The starting design is a 115-residue nanobody modelled against a DUF433 domain-containing protein from Nitrospira sp.

Target: MTTATSHPYIVSSDNILHGTPIVAGTRTPVRAIAELWKFGVAPEEILVRLPQLTLAQVFDALSYYQDQRSAIDEDIARQRVSADQIHPRLR

Starting nanobody: QVQLQESGGGLVQPGGSLRLSCAASGSTSIIDLTGWYRQPPGKQREWVATILSSGFTAYADSVKGRFAISRDNAKNTVYLQMNDLKPEDTAVYYCNALYSGRESWGQGTQVTVSS

The predicted pose of the binder on its target:
């Protein structure tokens, strides 16, 4: 079940990525788009790496990120810890 | 400066499988994302798959369900497992890494699917 947000392209779903905000009609979480933008990837270049999105969706996801910055930043950090535990890094 | 080396390409029959590797070396920077792209003969390069450092993956519709991208951080290597290969998968496959706002491309590896 998806839940609408105040952002026209962003929904949340308990069945998709544990309720994290996603771009509606996709499985792309807002955190993935925010992560790229925080690394310095321009919105147009995000499309090169996730070309199934539209620019409107990317801007809406970034706008959503700005409204929910702390929660999404915490989610990004949590996902990186989980990835490291699955694939241990060299010491 | 991160340097990327693809390997694992070759000639395979339709329905076959290959696993491509993209080994990263050089810089100590953490790679933020790795993507696979391909250039079919006489066509423009097209996106195949992306993996972020957070583990998120995305695929082009034409390969979804047949290809799987994965990462081995201990080896600094990203893989593309290609199953159920079709003649239209014939292309030079390139990996691309984004790190610290910079970009590196590999030299490419040829995949040929021939009946």
């Amino acid at each position: 079940m998806t839940t609408a947000t105040s952002h026209p392209y962003i929904v949340s779903s308990d069945n998709i990525l544990h309720g994290t905000p996603i771009v509606a009609g996709t499985r792309t979480p807002v955190r993935a788009i925010a992560e790229l933008w925080k690394f310095g990837v321009a919105p147009e270049e995000i499309l090169v790496r996730l070309p199934q999105l539209t620019l409107a969706q990317v801007f809406d996801a970034l706008s959503y990120y700005q409204d929910q910055r702390s929660a999404i930043d915490e989610d990004i950090a949590r996902q990186r810890v989980s990835a490291d535990q699955i694939h241990p890094r060299l010491r | 400066q991160v340097q990327l080396q693809e390997s694992g390409g070759g000639l395979v029959q339709p329905g076959g499988s290959l696993r491509l590797s993209c080994a990263a070396s050089g810089s100590t920077s953490i790679i933020d994302l790795t993507g696979w792209y391909r250039q079919p003969p006489g066509k423009q390069r097209e996106w195949v798959a992306t993996i972020l450092s957070s583990g998120f993956t995305a695929y082009a519709d034409s390969v979804k369900g047949r290809f799987a991208i994965s990462r081995d951080n201990a080896k600094n290597t990203v893989y593309l497992q290609m199953n159920d290969l079709k003649p239209e998968d014939t292309a030079v496959y390139y990996c691309n890494a984004l790190y610290s706002g910079r970009e590196s491309w590999g030299q490419g590896t040829q995949v040929t699917v021939s009946s």

Numbering is sequential along each chain rather than by an antibody scheme. All structures and effects on binding described here come from computation, not experiment.

The nanobody's CDR2 supplies much of the interface. L52 lies against target A32 and L36, and F56 covers target T28, P29 and A32. T50 hydrogen-bonds to the backbone of target R49, S53 to target E35 and R80, and S54 to target E35. In CDR1, D32 meets target F39, while L33 meets target L36 and R49. Framework W47 rests on target P51. In CDR3, L98 touches target V41 and E103 forms a salt bridge with target R49.

Each mutant is compared with the current lead, initially this design. Substitutions are always in the nanobody.

## Mutant 1: I30E

Q: What does I30E, an acid replacing a hydrophobic CDR1 residue, do?

A: It ranks about level and is not kept. Neither side chain has a stable contact with the target, so the new charge seems to lack a partner.

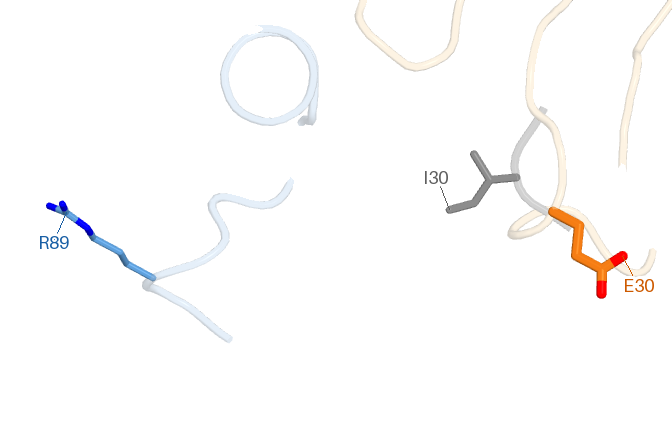
I30E near target R89, with the old side chain gray, the new one orange and target residues blue. Throughout, dashed lines are the polar contacts of just the one model drawn; the text counts only contacts that most of the models share.

## Mutant 2: Y59H

Q: Does Y59H, a smaller ring in CDR2, matter?

A: The substitution is predicted to be harmless, and the lead stands. Neither tyrosine nor histidine holds on to the target here.

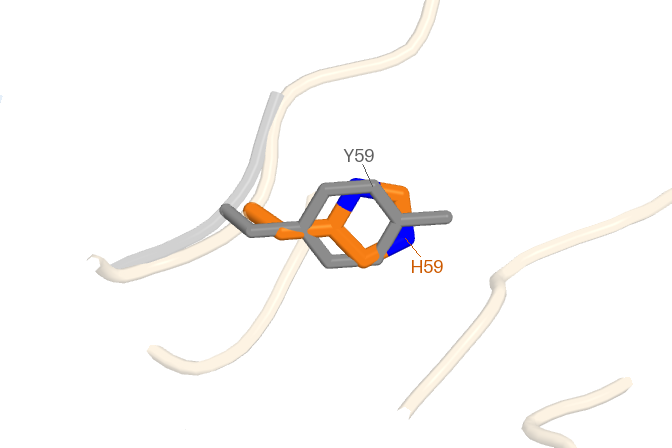
Y59H, with no target residue close enough to draw.

## Mutant 3: G101R

Q: How does G101R, adding a long, charged side chain to CDR3, fare?

A: It ranks higher and becomes the current lead. Glycine only grazed target F39, whereas arginine brushes K38, F39 and G40. Nanobody L52 also gains contact with target E35. Greater reach may help, though such light contacts explain the gain only partly.

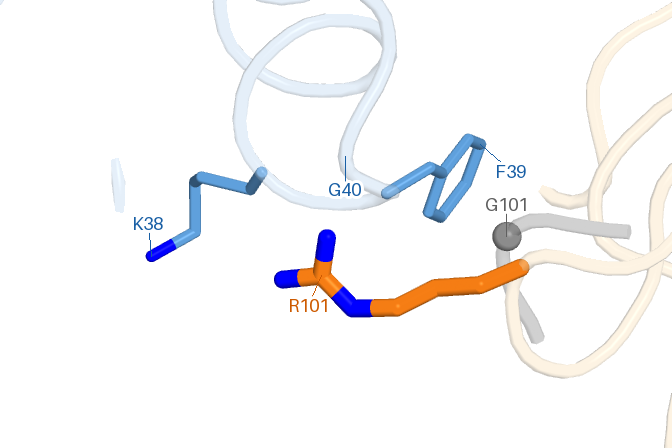
G101R with target K38, F39 and G40.

## Mutant 4: L52T

Q: What follows from L52T, a smaller, polar residue in CDR2?

A: It is predicted to diminish binding and is dropped. Leucine nestles against A32, E35 and L36 on a target helix, but threonine hardly reaches E35. Nanobody W47 also loses contact with target Q52. Threonine is probably too short and polar to cover this patch.

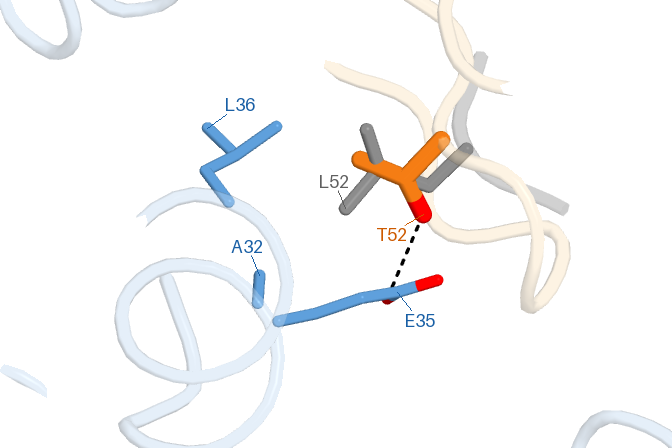
L52T with target A32, E35 and L36.

## Mutant 5: F56D

Q: What happens when F56D trades a CDR2 aromatic ring for an acid?

A: The mutant ranks far lower and is discarded. Phenylalanine covered target T28, P29, A32 and L50; with aspartate, the complex cannot be modelled reliably. A small charged group presumably cannot replace a broad ring on this mostly nonpolar surface.

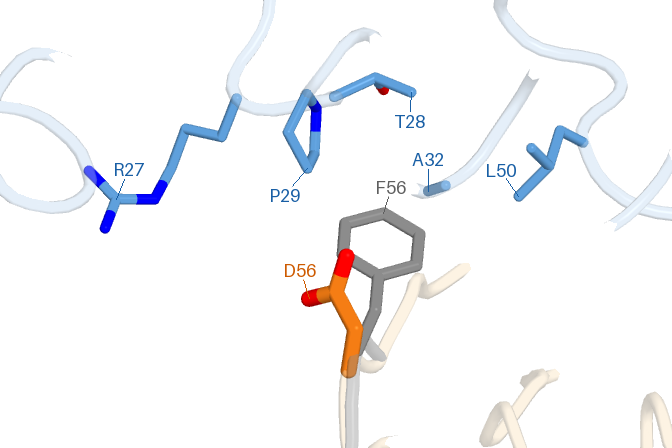
F56D laid onto the earlier pose, with target R27, T28, P29, A32 and L50.

## Mutant 6: L52K

Q: How does CDR2 respond to the positive charge of L52K?

A: L52K is predicted to be very harmful, so leucine stays. Its fit against target A32, E35 and L36 gives way to an uncertain binding arrangement. Lysine might seem a partner for E35, but placing a charge against A32 and L36 probably costs more than that could return.

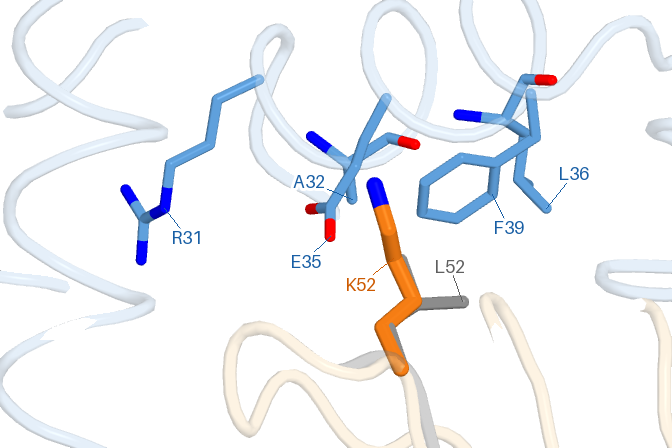
L52K laid onto the earlier pose, with target R31, A32, E35, L36 and F39.

## Mutant 7: S54T

Q: What does the extra methyl group of S54T do in CDR2?

A: The ranking hardly moves, and serine stays. Threonine preserves the hydrogen bond to target E35 and adds packing against E35 and Q79. The hydroxyl both residues share may be what counts.

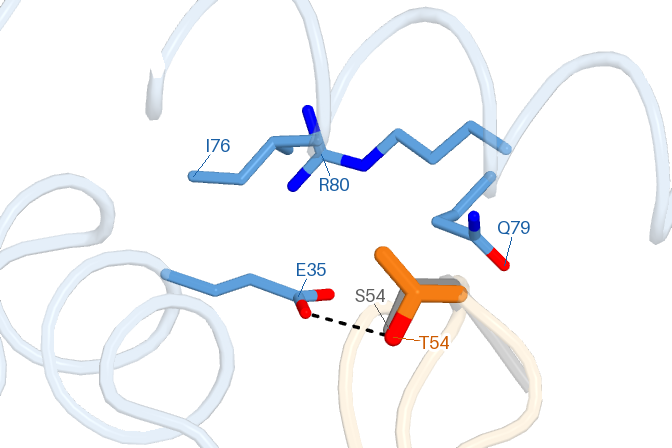
S54T with target E35, I76, Q79 and R80.

## Mutant 8: R101I

Q: What about R101I, a branched hydrophobic residue in CDR3?

A: It ranks lower, and arginine is retained. The light contacts with target K38, F39 and G40 give way to a model with no dependable placement. This edge may suit a long, flexible, polar side chain, although the contacts do not establish why.

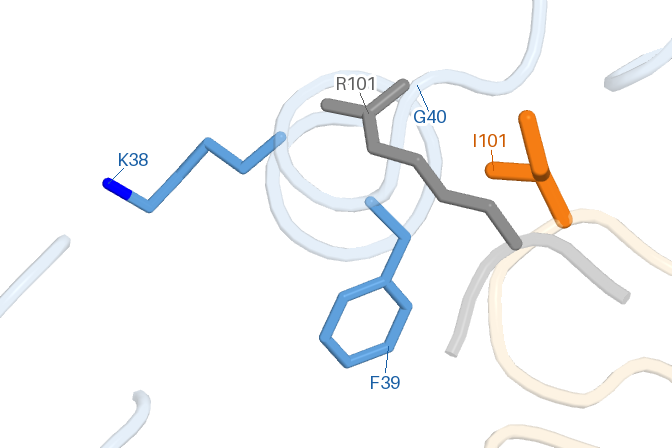
R101I with target K38, F39 and G40.

## Mutant 9: S53P

Q: What is the effect of S53P, a proline within CDR2?

A: It is predicted to boost binding and joins G101R in the current lead. Serine's hydrogen bonds to target E35 and R80 disappear, and proline presses against E35 instead. Proline restricts the backbone, so it may hold the loop in a favorable shape, outweighing the lost bonds.

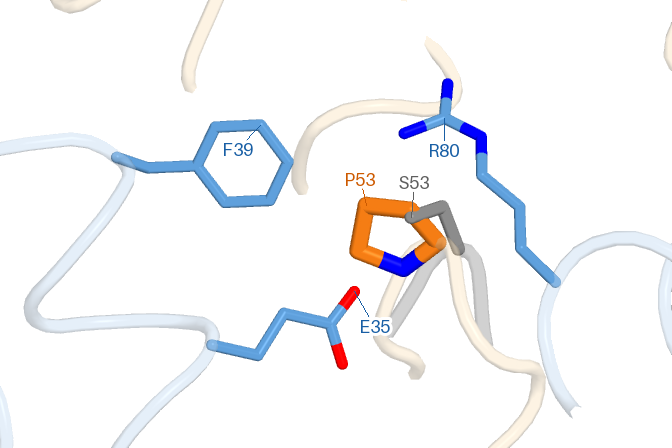
S53P with target E35, F39 and R80.

## Mutant 10: T50G

Q: What comes of removing a CDR2 side chain with T50G?

A: Predicted binding is greatly diminished, and the lead is unchanged. Threonine hydrogen-bonded to the backbone of target R49, while the glycine mutant finds no convincing position. Losing both the hydroxyl and the bulk supporting the loop could be responsible.

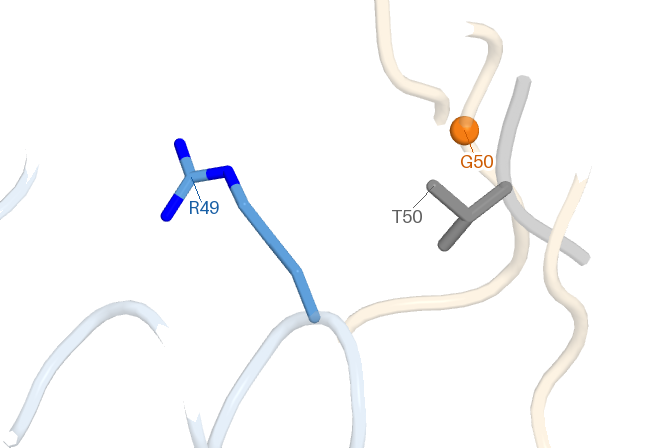
T50G with target R49.

## Mutant 11: N96T

Q: How does N96T, a shorter polar residue in CDR3, compare?

A: It ranks lower and is set aside. Asparagine hydrogen-bonds to target R49 in the current lead, but threonine makes no lasting contact, perhaps for lack of reach. Nanobody T50 also loses its bond to R49. Packing shifts too: nanobody W47, P53 and F56 gain target R49, R80 and L50 respectively, while P53 leaves E35 and F56 leaves T28.

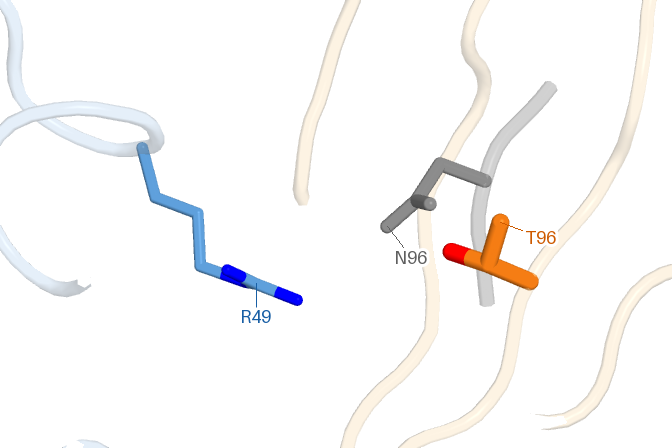
N96T with target R49.

## Mutant 12: D32E

Q: Does lengthening a CDR1 acid with D32E make a difference?

A: It is predicted to be neutral and is not adopted. Aspartate only skims target F39 in the current lead, and glutamate lies more fully against it. That extra contact evidently adds little.

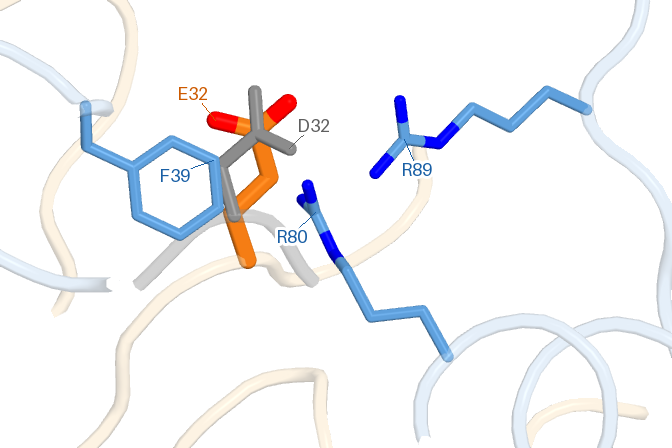
D32E with target F39, R80 and R89.

## Mutant 13: T50D

Q: What does T50D, a negative charge in CDR2, bring?

A: This mutant ranks far lower, so threonine stays. The hydrogen bond to the backbone of target R49 is replaced by no trustworthy arrangement at all. Like glycine, aspartate lacks threonine's hydroxyl and branched shape, which suggests those matter more here than a charge complementary to arginine.

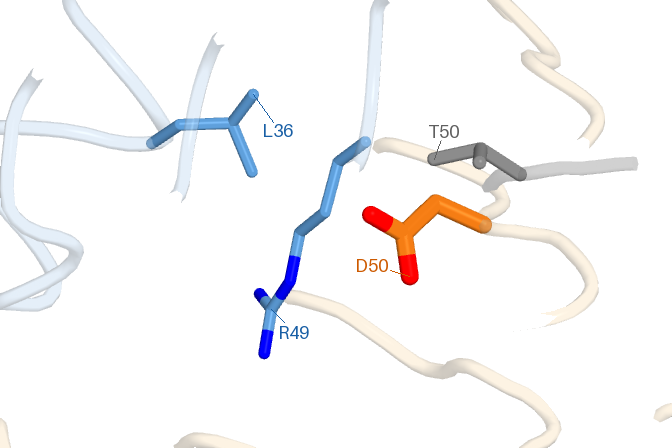
T50D with target L36 and R49.

## Mutant 14: A58N

Q: How does A58N, introducing an amide into CDR2, turn out?

A: It is predicted to boost binding greatly and is carried forward with S53P/G101R. Alanine scarcely met target L50. Asparagine lies against L50 and hydrogen-bonds to target Q52 and the R49 backbone, plausibly because its amide can both donate and accept bonds.

The framework also engages: Y37 hydrogen-bonds to target R49, and W47 gains contact with target V48 and R49. Meanwhile nanobody T50 gives up its bond to R49, P53 leaves target E35, and F56 leaves target T28.

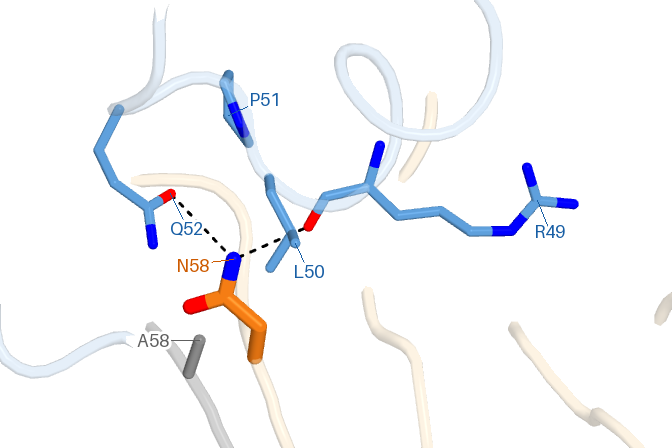
A58N with target R49, L50, P51 and Q52.

## Mutant 15: S29V

Q: What does S29V, a more hydrophobic CDR1 residue, change?

A: It ranks much the same and is not kept. Neither residue engages the target consistently. Nanobody L33 loses contact with target F39, at no apparent cost.

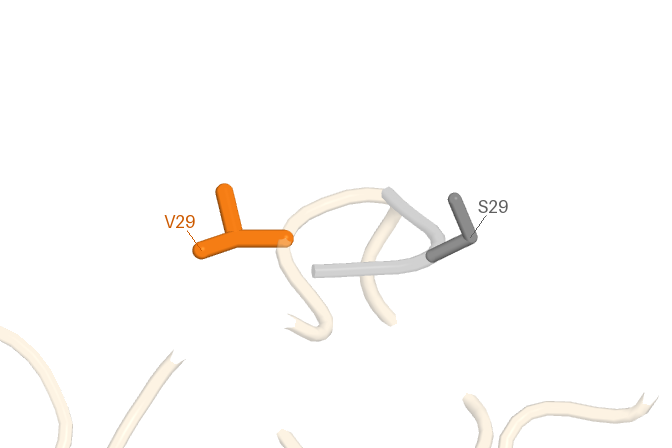
S29V, with the old binder laid onto the new pose and no target residue close enough to draw.

## Mutant 16: T34V

Q: What if T34V swaps a CDR1 hydroxyl for a methyl group?

A: The swap is predicted to be harmless, leaving the lead as it is. The side chains are similar in shape, and neither maintains contact with the target.

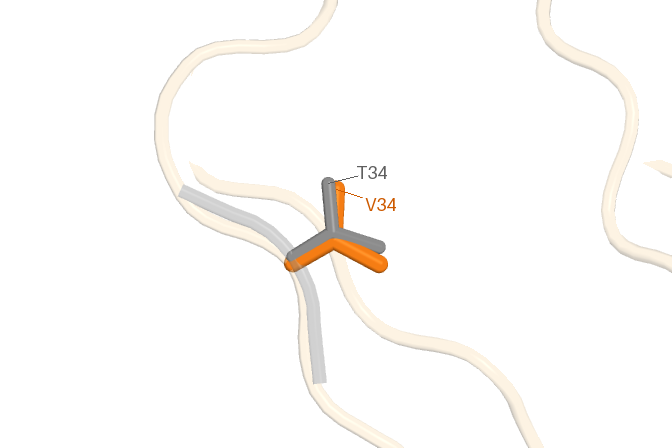
T34V, with no target residue close enough to draw.

## Mutant 17: L52F

Q: How does L52F, a larger hydrophobic residue in CDR2, fare?

A: It ranks lower, and leucine remains. Phenylalanine touches target A32, E35 and L36 just as leucine does. Nanobody N96 gains a hydrogen bond to target R49, but D32 loses target F39 and F56 loses target L50. The ring may displace its neighbors; with the threonine and lysine results, this suggests a site selective for both size and nonpolar character.

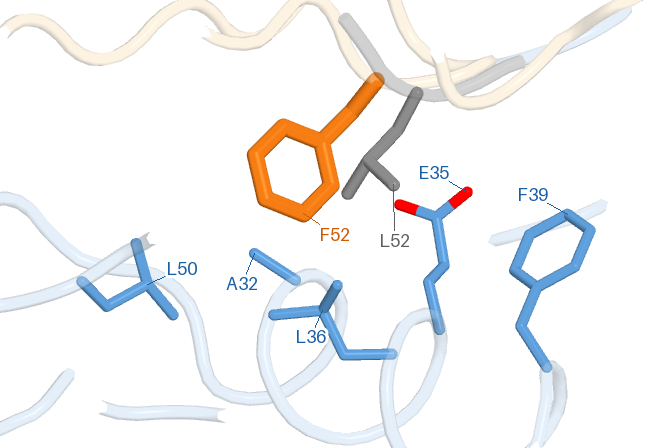
L52F with target A32, E35, L36, F39 and L50.

## What the predictions favor

The best design is S53P/A58N/G101R, which ranks far higher than the start and has a confidently modelled interface.

Final nanobody: QVQLQESGGGLVQPGGSLRLSCAASGSTSIIDLTGWYRQPPGKQREWVATILPSGFTNYADSVKGRFAISRDNAKNTVYLQMNDLKPEDTAVYYCNALYSRRESWGQGTQVTVSS

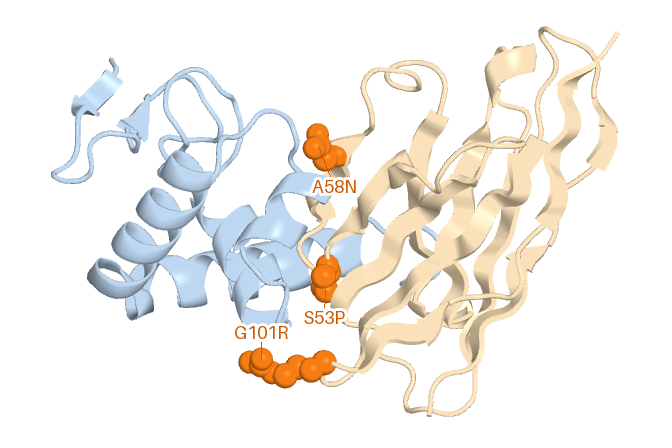
The whole final complex, with the target pale blue, the nanobody pale orange and side chains that differ from the start as orange spheres.

The predictions favor a nonpolar center in CDR2: leucine at 52 against target A32, E35 and L36, and an aromatic ring at 56 over target P29, A32 and L50. Beside it, they favor an amide at 58 bonding to target Q52 and the R49 backbone, with nanobody L33, Y37 and W47 also gathered around R49.

Proline is preferred at 53, where it ends up against target F39 and R80, and serine or threonine at 54 supplies a hydrogen bond to target E35. Arginine is the best residue tried at 101, beside target G40. Framework N73 adds a hydrogen bond to target D84, though its contribution is untested.

The predictions argue against charge at 50, 52 or 56, a smaller polar or bulkier residue at 52, glycine at 50, threonine at 96 and isoleucine at 101. Positions 50 and 96 were probed only before A58N rearranged the bonds around target R49. The substitutions tried at nanobody positions 29, 30, 32, 34 and 59 make little difference to predicted binding.